Side-chain swaps in a minibinder against a flavodoxin-like protein

The starting design is a helical minibinder of 76 residues, modelled with its third helix lying against a flavodoxin-like domain-containing protein from Methanobacteriales. All structures and effects on binding here are computed, not measured.

Target sequence: MNKLSDMMKTCVIYYSRSGNTAMVARTLAEELNADLIEIRDLDDRKGFMSSFRSSIDALRESKTPIKPEKVDLSGYDLVYLGTPTWAGKPAPAIITLIDRVDFLGKDVILFTTMSRQGGEGAIERMAEKIGARGGRIINFFIQKTAGKELIQVREDTLRTINEKDLKIYEAR

Starting design: QNFKADFEEAKEETERAIKELKEKKSSPEIKKKIVQFKKDLAELEKQFKEAKTELKMIQITSLARQLLRKVREAIA

Structure prediction before any mutation:
Amino acid sequence: MNKLSDMMKTCVIYYSRSGNTAMVARTLAEELNADLIEIRDLDDRKGFMSSFRSSIDALRESKTPIKPEKVDLSGYDLVYLGTPTWAGKPAPAIITLIDRVDFLGKDVILFTTMSRQGGEGAIERMAEKIGARGGRIINFFIQKTAGKELIQVREDTLRTINEKDLKIYEAR
Amino acid sequence: QNFKADFEEAKEETERAIKELKEKKSSPEIKKKIVQFKKDLAELEKQFKEAKTELKMIQITSLARQLLRKVREAIA
């Protein structure tokens, strides 16, 4: 076994609006020495009406313009994909991205942030869509973020990395 | 995604590892490994039989991969 095959390539792909999912993703990327890829929603939804519309769009699984428009996974063995939980679903930016990415042959770990509930639904929906596109879901986690400062979100993420042994990965 | 395939691989490799360990010169360490692998496999089988949701099947895949790593290290 040579040293190049021991250096697995990992990326962390995420969308975040309030910063909680971004903190989880950044903490993962730092601890795993992974590439970090932010997905931006070009229809940036702000204010009360924007938040209401975002919940409706998530329920309907509406598409949205995103940047980057697609991501090439050919250089990665393991992909982390993260979303906030909106109305029990992934954010539209992440739904849109999944439909544009070839997951064939990739191991995927899913994560979501949630206020109180619905994270399981978001994970299940992402897993279904990614599995249909050739990805293999090998783990997941849900971070409750209600009432937490970003430093607490970081600390919870570090705890999850340790508890789920995420620093250890063997490609198939 | 084929959750059954992930489970079956872990089961087959664990059974093979147990057989190989039984063929080695017996020691307290080898006996302890055999007992632990049998226990781990029985738990994985139980969870797979009882799983009713995709989330549970993903958790089983994670556990199967952990067991595979341990058995491969034990007979390497």
């Amino acid at each position: 076994m040579n040293k190049l095959s021991d250096m697995m390539k990992t990326c962390v792909i995420y969308y975040s609006r309030s910063g909680n999912t971004a903190m989880v993703a950044r903490t993962l990327a730092e601890e795993l020495n992974a590439d970090l890829i932010e997905i931006r929603d070009l229809d940036d939804r702000k204010g009360f009406m924007s938040s209401f519309r975002s919940s409706i769009d998530a329920l309907r699984e509406s598409k949205t313009p995103i940047k980057p428009e697609k991501v090439d996974l050919s250089g990665y063995d393991l992909v982390y994909l993260g979303t906030p939980t909106w109305a029990g679903k992934p954010a539209p930016a992440i739904i849109t991205l999944i439909d544009r990415v070839d997951f064939l042959g990739k191991d995927v770990i899913l994560f979501t942030t949630m206020s109180r509930q619905g994270g399981e639904g978001a994970i299940e929906r992402m897993a279904e869509k990614i599995g249909a596109r050739g990805g293999r879901i090998i783990n997941f986690f849900i971070q409750k973020t209600a009432g937490k400062e970003l430093i607490q979100v970081r600390e919870d993420t570090l705890r999850t990395i340790n508890e789920k042994d995420l620093k250890i990965y063997e490609a198939r | 995604q084929n959750f059954k395939a992930d489970f079956e691989e872990a089961k087959e490799e664990t059974e093979r590892a147990i057989k190989e360990l039984k063929e080695k010169k017996s020691s307290p360490e080898i006996k302890k490994k055999i007992v632990q692998f049998k226990k781990d496999l029985a738990e994985l089988e139980k969870q797979f039989k009882e799983a009713k949701t995709e989330l549970k099947m993903i958790q089983i895949t994670s556990l199967a991969r952990q067991l595979l790593r341990k058995v491969r290290e034990a007979i390497a």

On helix 3, binder Leu55, Ile58, Gln59 and Thr61 cover a patch around target Ile123, Ile137, Ile138 and Phe140, while binder Arg69 reaches an acidic loop carrying target Asp165 and Glu170. Binder Gln1 and Asp6 meet target Arg136. Each variant is compared with the baseline, the best design so far, which is initially the starting design. Swaps always refer to the binder.

Problem. Binder Gln59, on helix 3, rests against target Phe140. Does Q59V damage the interface?

Solution. Yes, predicted binding suffers greatly. The variant has no reliable placement on the target, so its contacts cannot be read. Valine may be too short to reach the ring, and its branching near the backbone suits helices poorly.

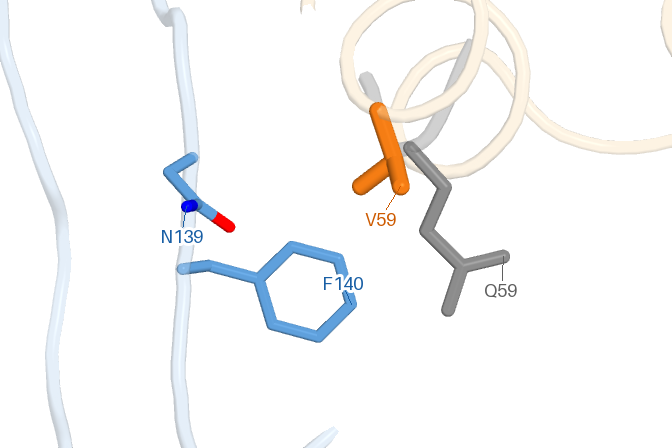
Q59V beside target Asn139 and Phe140, with the old side chain gray, the new one orange and target residues blue. Each close-up shows one of several predicted models, with close polar atoms joined by dashes; a bond that most other predictions lack is treated as absent in the text.

Problem. Binder Asp6, on helix 1, forms a salt bridge with target Arg136. Binder Arg69 forms another with target Asp165 and touches target Ile168 and Glu170. What would you expect from D6A/R69K?

Solution. Expect much weaker binding. No dependable complex emerges. Alanine cannot pair with a charge, and lysine has less reach than arginine, so either swap could be responsible.

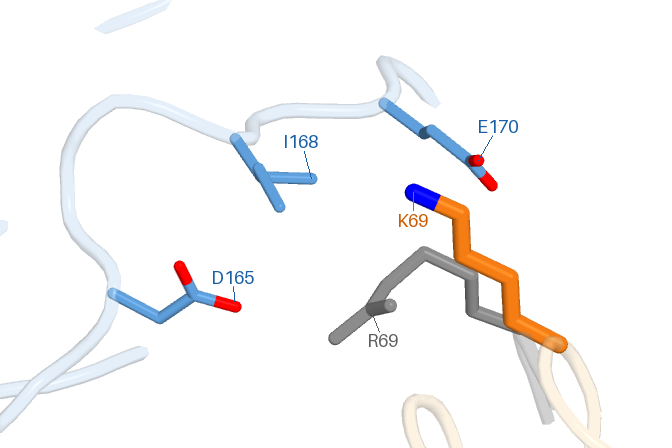
R69K with target Asp165, Ile168 and Glu170.

Problem. Binder Gln1, in the N-terminal loop, touches target Arg136 and Ile137 and hydrogen bonds to the latter's backbone. Is Q1I affinity-enhancing, affinity-reducing or neutral?

Solution. It is predicted to be strongly affinity-reducing, and the binder's position becomes uncertain. An isoleucine side chain cannot make that hydrogen bond, which may help anchor the terminus.

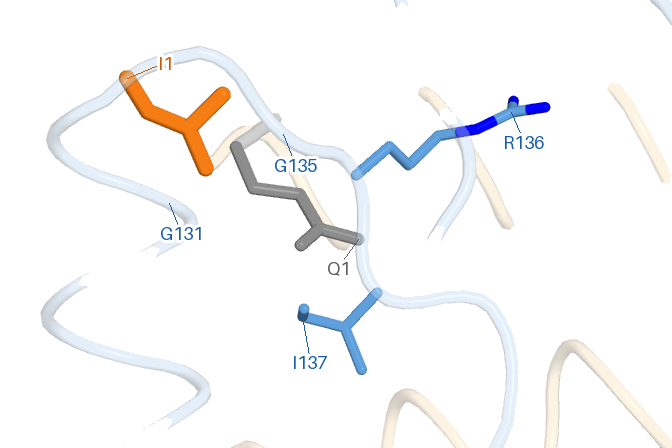
Q1I among target Gly131, Gly135, Arg136 and Ile137.

Problem. Q1M replaces the same glutamine, beside target Arg136 and Ile137, with an unbranched nonpolar chain. Would you expect it to help the binder engage?

Solution. No, it is expected to hinder engagement. Binder Met1 touches both target residues but loses the backbone hydrogen bond. New salt bridges, from binder Glu9 to target Arg136 and binder Arg72 to target Glu170, do not compensate. Methionine probably mimics glutamine's shape better than isoleucine does, while still lacking the useful amide.

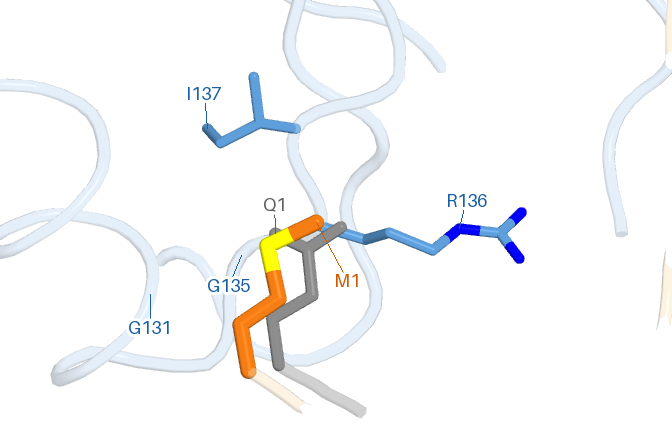
Q1M beside target Arg136 and Ile137.

Problem. Binder Thr61, on helix 3, leans on target Ile138. Is T61I likely to gain or lose affinity?

Solution. It is predicted to lose a great deal. The binder shifts, and its Ile61 keeps no consistent contact with the target. Although the neighbor is hydrophobic, there may be no room for a larger side chain.

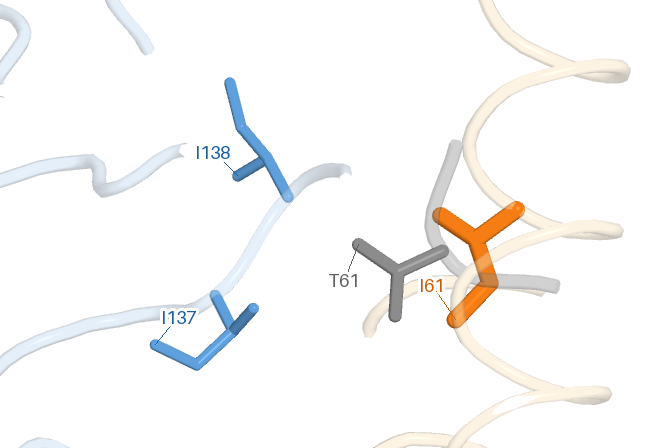
T61I with target Ile137 and Ile138.

Problem. Binder Asp6 pairs with target Arg136, and binder Gln59 touches target Phe140. Can you tell whether D6R/Q59F harms the interface?

Solution. Modelled binding suffers badly, with no trustworthy bound arrangement. Arginine at position 6 could repel target Arg136, and phenylalanine could crowd target Phe140, but the two effects cannot be separated.

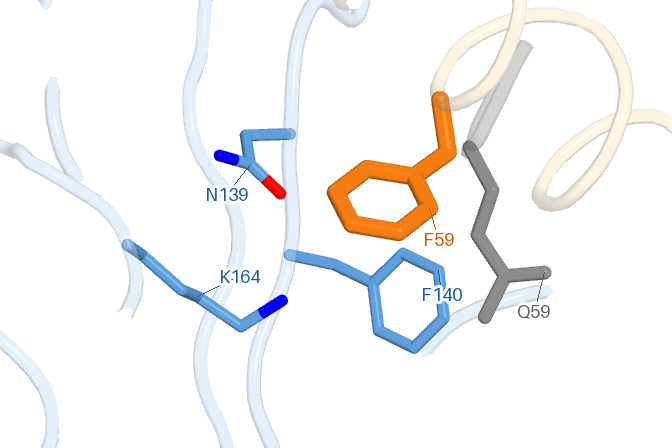
Q59F near target Asn139, Phe140 and Lys164.

Problem. Binder Ile58, on helix 3, nestles against target Ile137, Asn139 and Phe140. What would you expect if I58A were applied?

Solution. Expect far weaker binding. The binder finds no convincing seat, probably because alanine leaves a hollow in the middle of the hydrophobic contact.

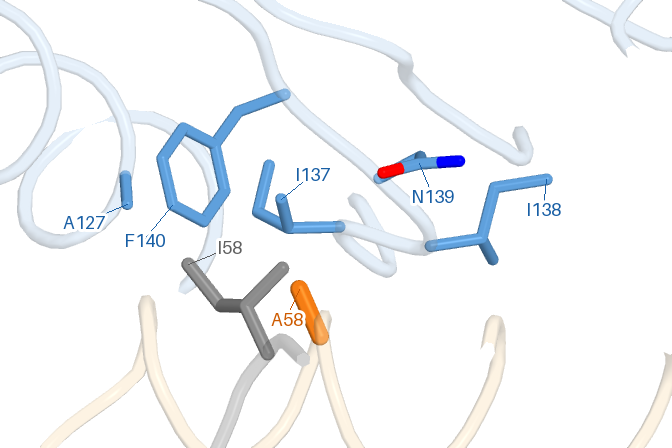
I58A with target Ala127 and Ile137 through Phe140.

Problem. On helix 3, binder Glu54 only grazes target Glu124, Ala127 and Glu128, while binder Arg69 pairs with target Asp165 and touches target Ile168 and Glu170. Would you classify E54M/R69N as affinity-enhancing, affinity-reducing or neutral?

Solution. It is strongly affinity-enhancing in the prediction, and both swaps enter the baseline. Binder Met54 lies against target Glu124 and Glu128, and binder Asn69 touches target Ile168. Binder Asp6 adds packing against target Arg136, salt bridges link binder Glu9 and Arg72 to target Arg136 and Glu170 respectively, and binder Ser62 loses its hydrogen bond to target Asn139. Removing an acid beside two target acids plausibly relieves repulsion, though neither swap is tested alone.

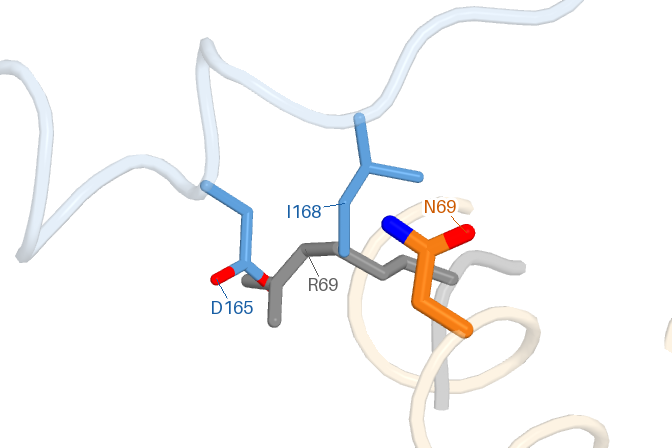
R69N with target Asp165 and Ile168.

Problem. On helix 3, binder Arg65 now lies near the like charge of target Arg172, and binder Arg72 pairs with target Glu170. Should R65K/R72S help engagement?

Solution. No, it is predicted to hinder engagement severely. Neither new residue holds a lasting target contact, although binder Gln66 gains hydrogen bonds to target Asp165 and the backbone of target Glu163. The lost salt bridge is a plausible cause, but R65K may contribute.

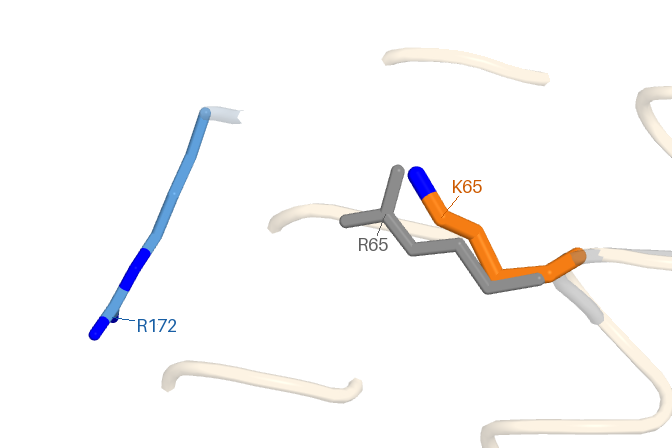
R65K with target Arg172.

Problem. Binder Gln66, on helix 3, sits against target Lys164 and Asp165. Does Q66Y stand to gain or lose affinity?

Solution. A large loss is predicted. Binder Tyr66 touches only target Asp165. A rigid aromatic ring may fit this charged edge less well than a flexible polar chain.

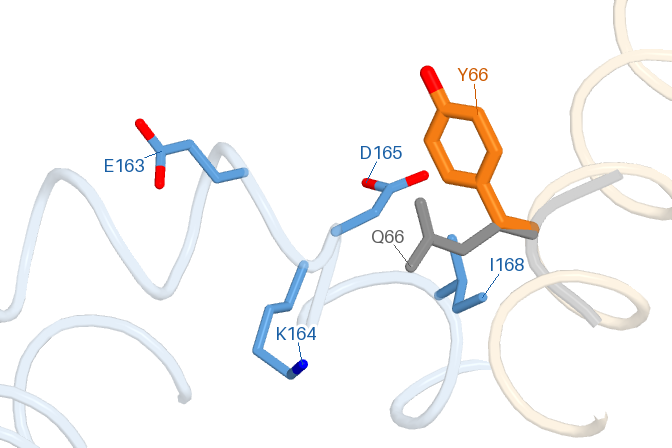
Q66Y near target Glu163, Lys164, Asp165 and Ile168.

Problem. Binder Ser62, on helix 3, now just brushes target Ile138 and Asn139. Does S62A damage the interface?

Solution. No, predicted binding benefits, and the swap joins the baseline. Binder Ala62 touches the same residues just as lightly, while binder Gln66 gains a hydrogen bond to the backbone of target Glu163. The local contacts explain little, but alanine may steady the helix and avoid burying a hydroxyl that has no target partner.

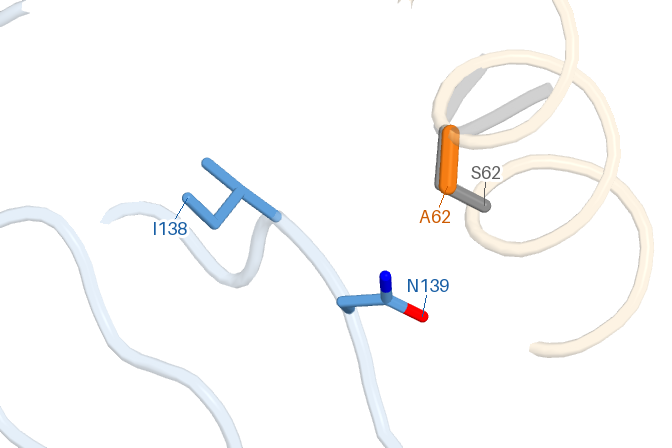
S62A beside target Ile138 and Asn139.

Problem. Binder Ile58 contacts target Ile137, Asn139 and Phe140. Binder Gln66 bonds to the backbone of target Glu163 and touches target Lys164 and Asp165. What would you expect of I58W/Q66K?

Solution. Expect binding to weaken sharply. No credible docking remains. Tryptophan may overfill the space that isoleucine occupies, though the lysine's share is unknown.

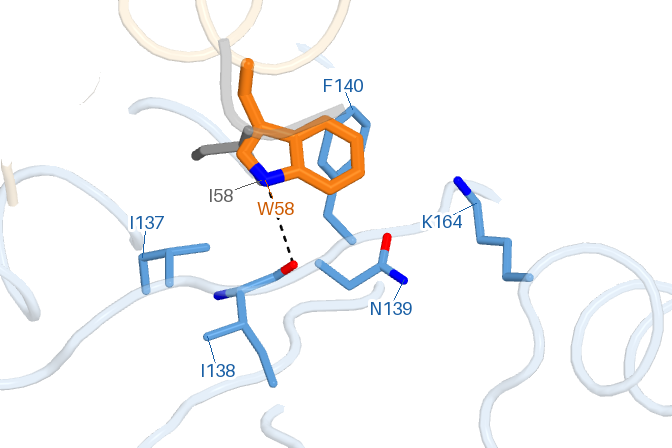
I58W with target Ile137 through Phe140 and Lys164.

Problem. Binder Glu13, on helix 1, has no regular partner on the target. Is E13K affinity-enhancing, affinity-reducing or neutral?

Solution. It is computed to be affinity-enhancing and is carried forward. Binder Lys13 forms a salt bridge with target Glu170. Binder Arg65 also settles against target Ile138 and bonds to its backbone, and binder Asn69 hydrogen bonds to target Asp165. Reversing the charge probably lets helix 1 attract the acidic loop.

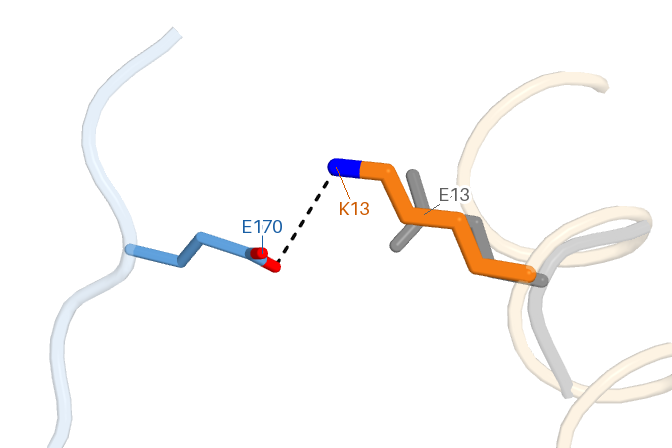
E13K with target Glu170.

Problem. Binder Asp6 both lies against target Arg136 and pairs with its charge. Would you expect D6I to help?

Solution. No, it is expected to hinder engagement. Binder Ile6 keeps the packing but loses the salt bridge, which suggests that the negative charge itself matters here.

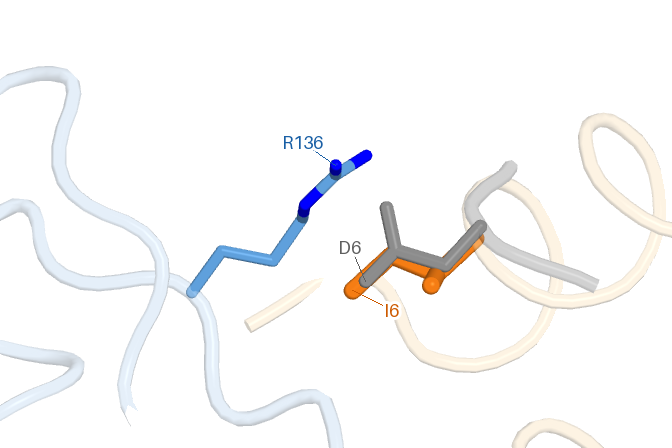
D6I beside target Arg136.

Problem. Binder Gln1 touches target Arg136 and Ile137, bonding to the latter's backbone, and binder Leu55 sits among target Glu120, Ile123, Glu124 and Phe140. Is Q1W/L55Y likely to gain or lose affinity?

Solution. It is predicted to lose affinity. Binder Trp1 adds contact with target Gly131 but lacks the hydrogen bond, and binder Tyr55 no longer touches target Ile123. Hydrogen bonds appear from the binder backbone at 54 and 55 to target Glu124, and from binder Gln66 to target Asp165. The losses apparently outweigh these gains, and either swap could be at fault.

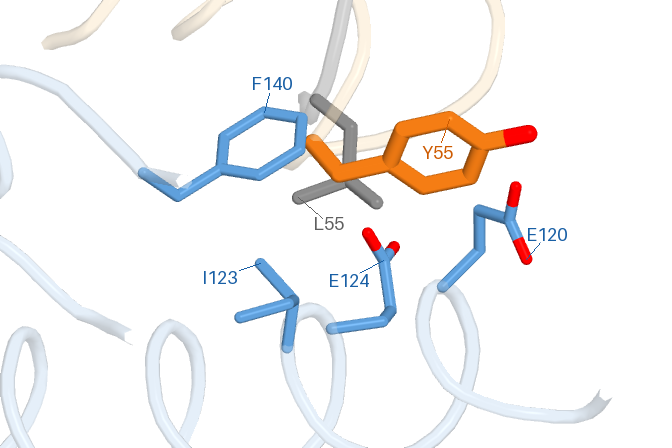
L55Y among target Glu120, Ile123, Glu124 and Phe140.

Problem. L55E changes only that helix 3 leucine, which contacts target Ile123, Phe140 and the two glutamates. Does it damage the interface?

Solution. Yes, modelled binding suffers heavily. Binder Glu55 still touches target Phe140 but brings its charge close to target Glu124, and binder Asn69 loses its bond to target Asp165. Repulsion and lost hydrophobic packing probably act together.

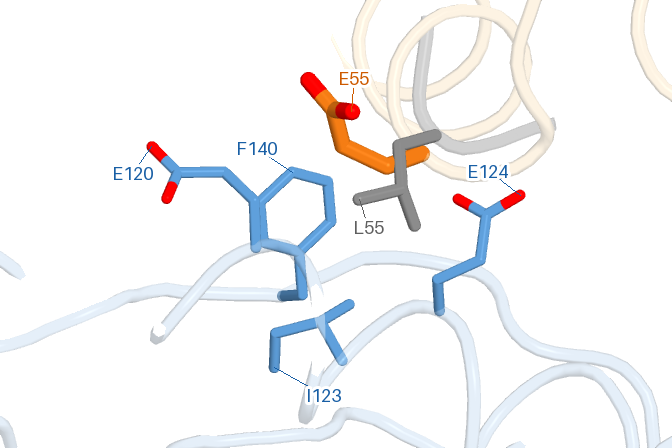
L55E with target Glu120, Ile123, Glu124 and Phe140.

Problem. Binder Gln66 touches target Lys164 and Asp165 and bonds to the backbone of target Glu163. What would you expect from Q66R?

Solution. Expect roughly unchanged binding, so the baseline keeps glutamine. Binder Arg66 preserves the backbone bond and adds a salt bridge with target Asp165, but loses contact with target Lys164. Another flexible polar chain seems acceptable, with no evident net benefit from its charge.

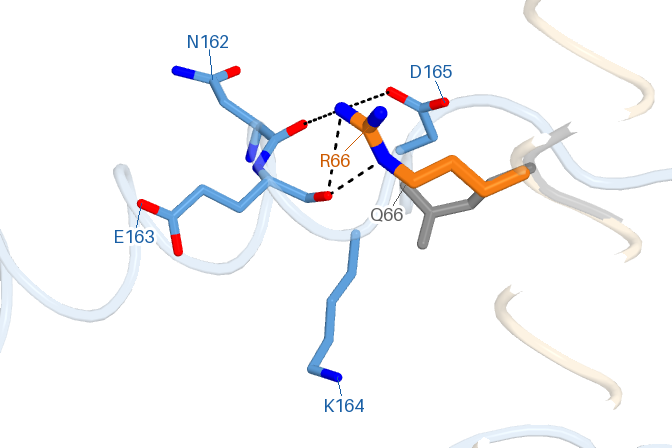
Q66R beside target Asn162 through Asp165.

The best design overall carries E13K/E54M/S62A/R69N. It is predicted to bind far better than the starting design, through a confidently modelled interface.

Final design: QNFKADFEEAKEKTERAIKELKEKKSSPEIKKKIVQFKKDLAELEKQFKEAKTMLKMIQITALARQLLNKVREAIA

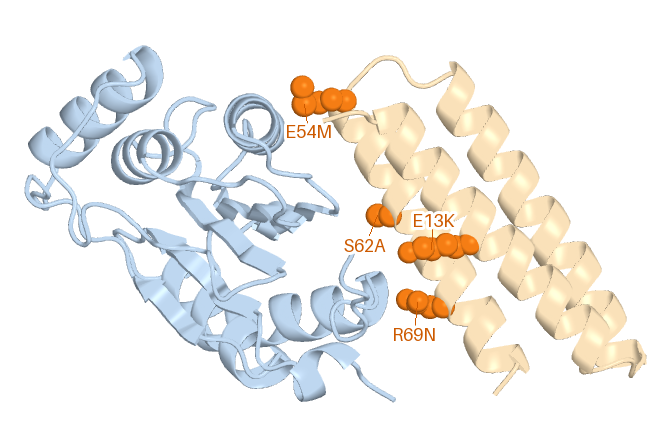
The final complex, with the target pale blue, the binder pale orange and side chains that differ from the start as orange spheres.

The predictions favor a closely fitted center on helix 3, with binder Leu55, Ile58, Gln59 and Thr61 over target Ile123 and Ile137 through Phe140, and alanine rather than serine at binder position 62. Binder Met54 and Asn69 are favored as a pair.

Around that center they favor matched polar groups: binder Gln1 bonding to the backbone of target Ile137, an acid at binder position 6 facing target Arg136, binder Lys13 facing target Glu170, and glutamine or arginine at binder position 66. Binder Arg65 and Arg72 appear worth keeping, though they are tested only together. The predictions argue against an acid at binder position 55, alanine at 58, valine at 59, isoleucine at 61, tyrosine at 66, and nonpolar replacements at 1 or 6.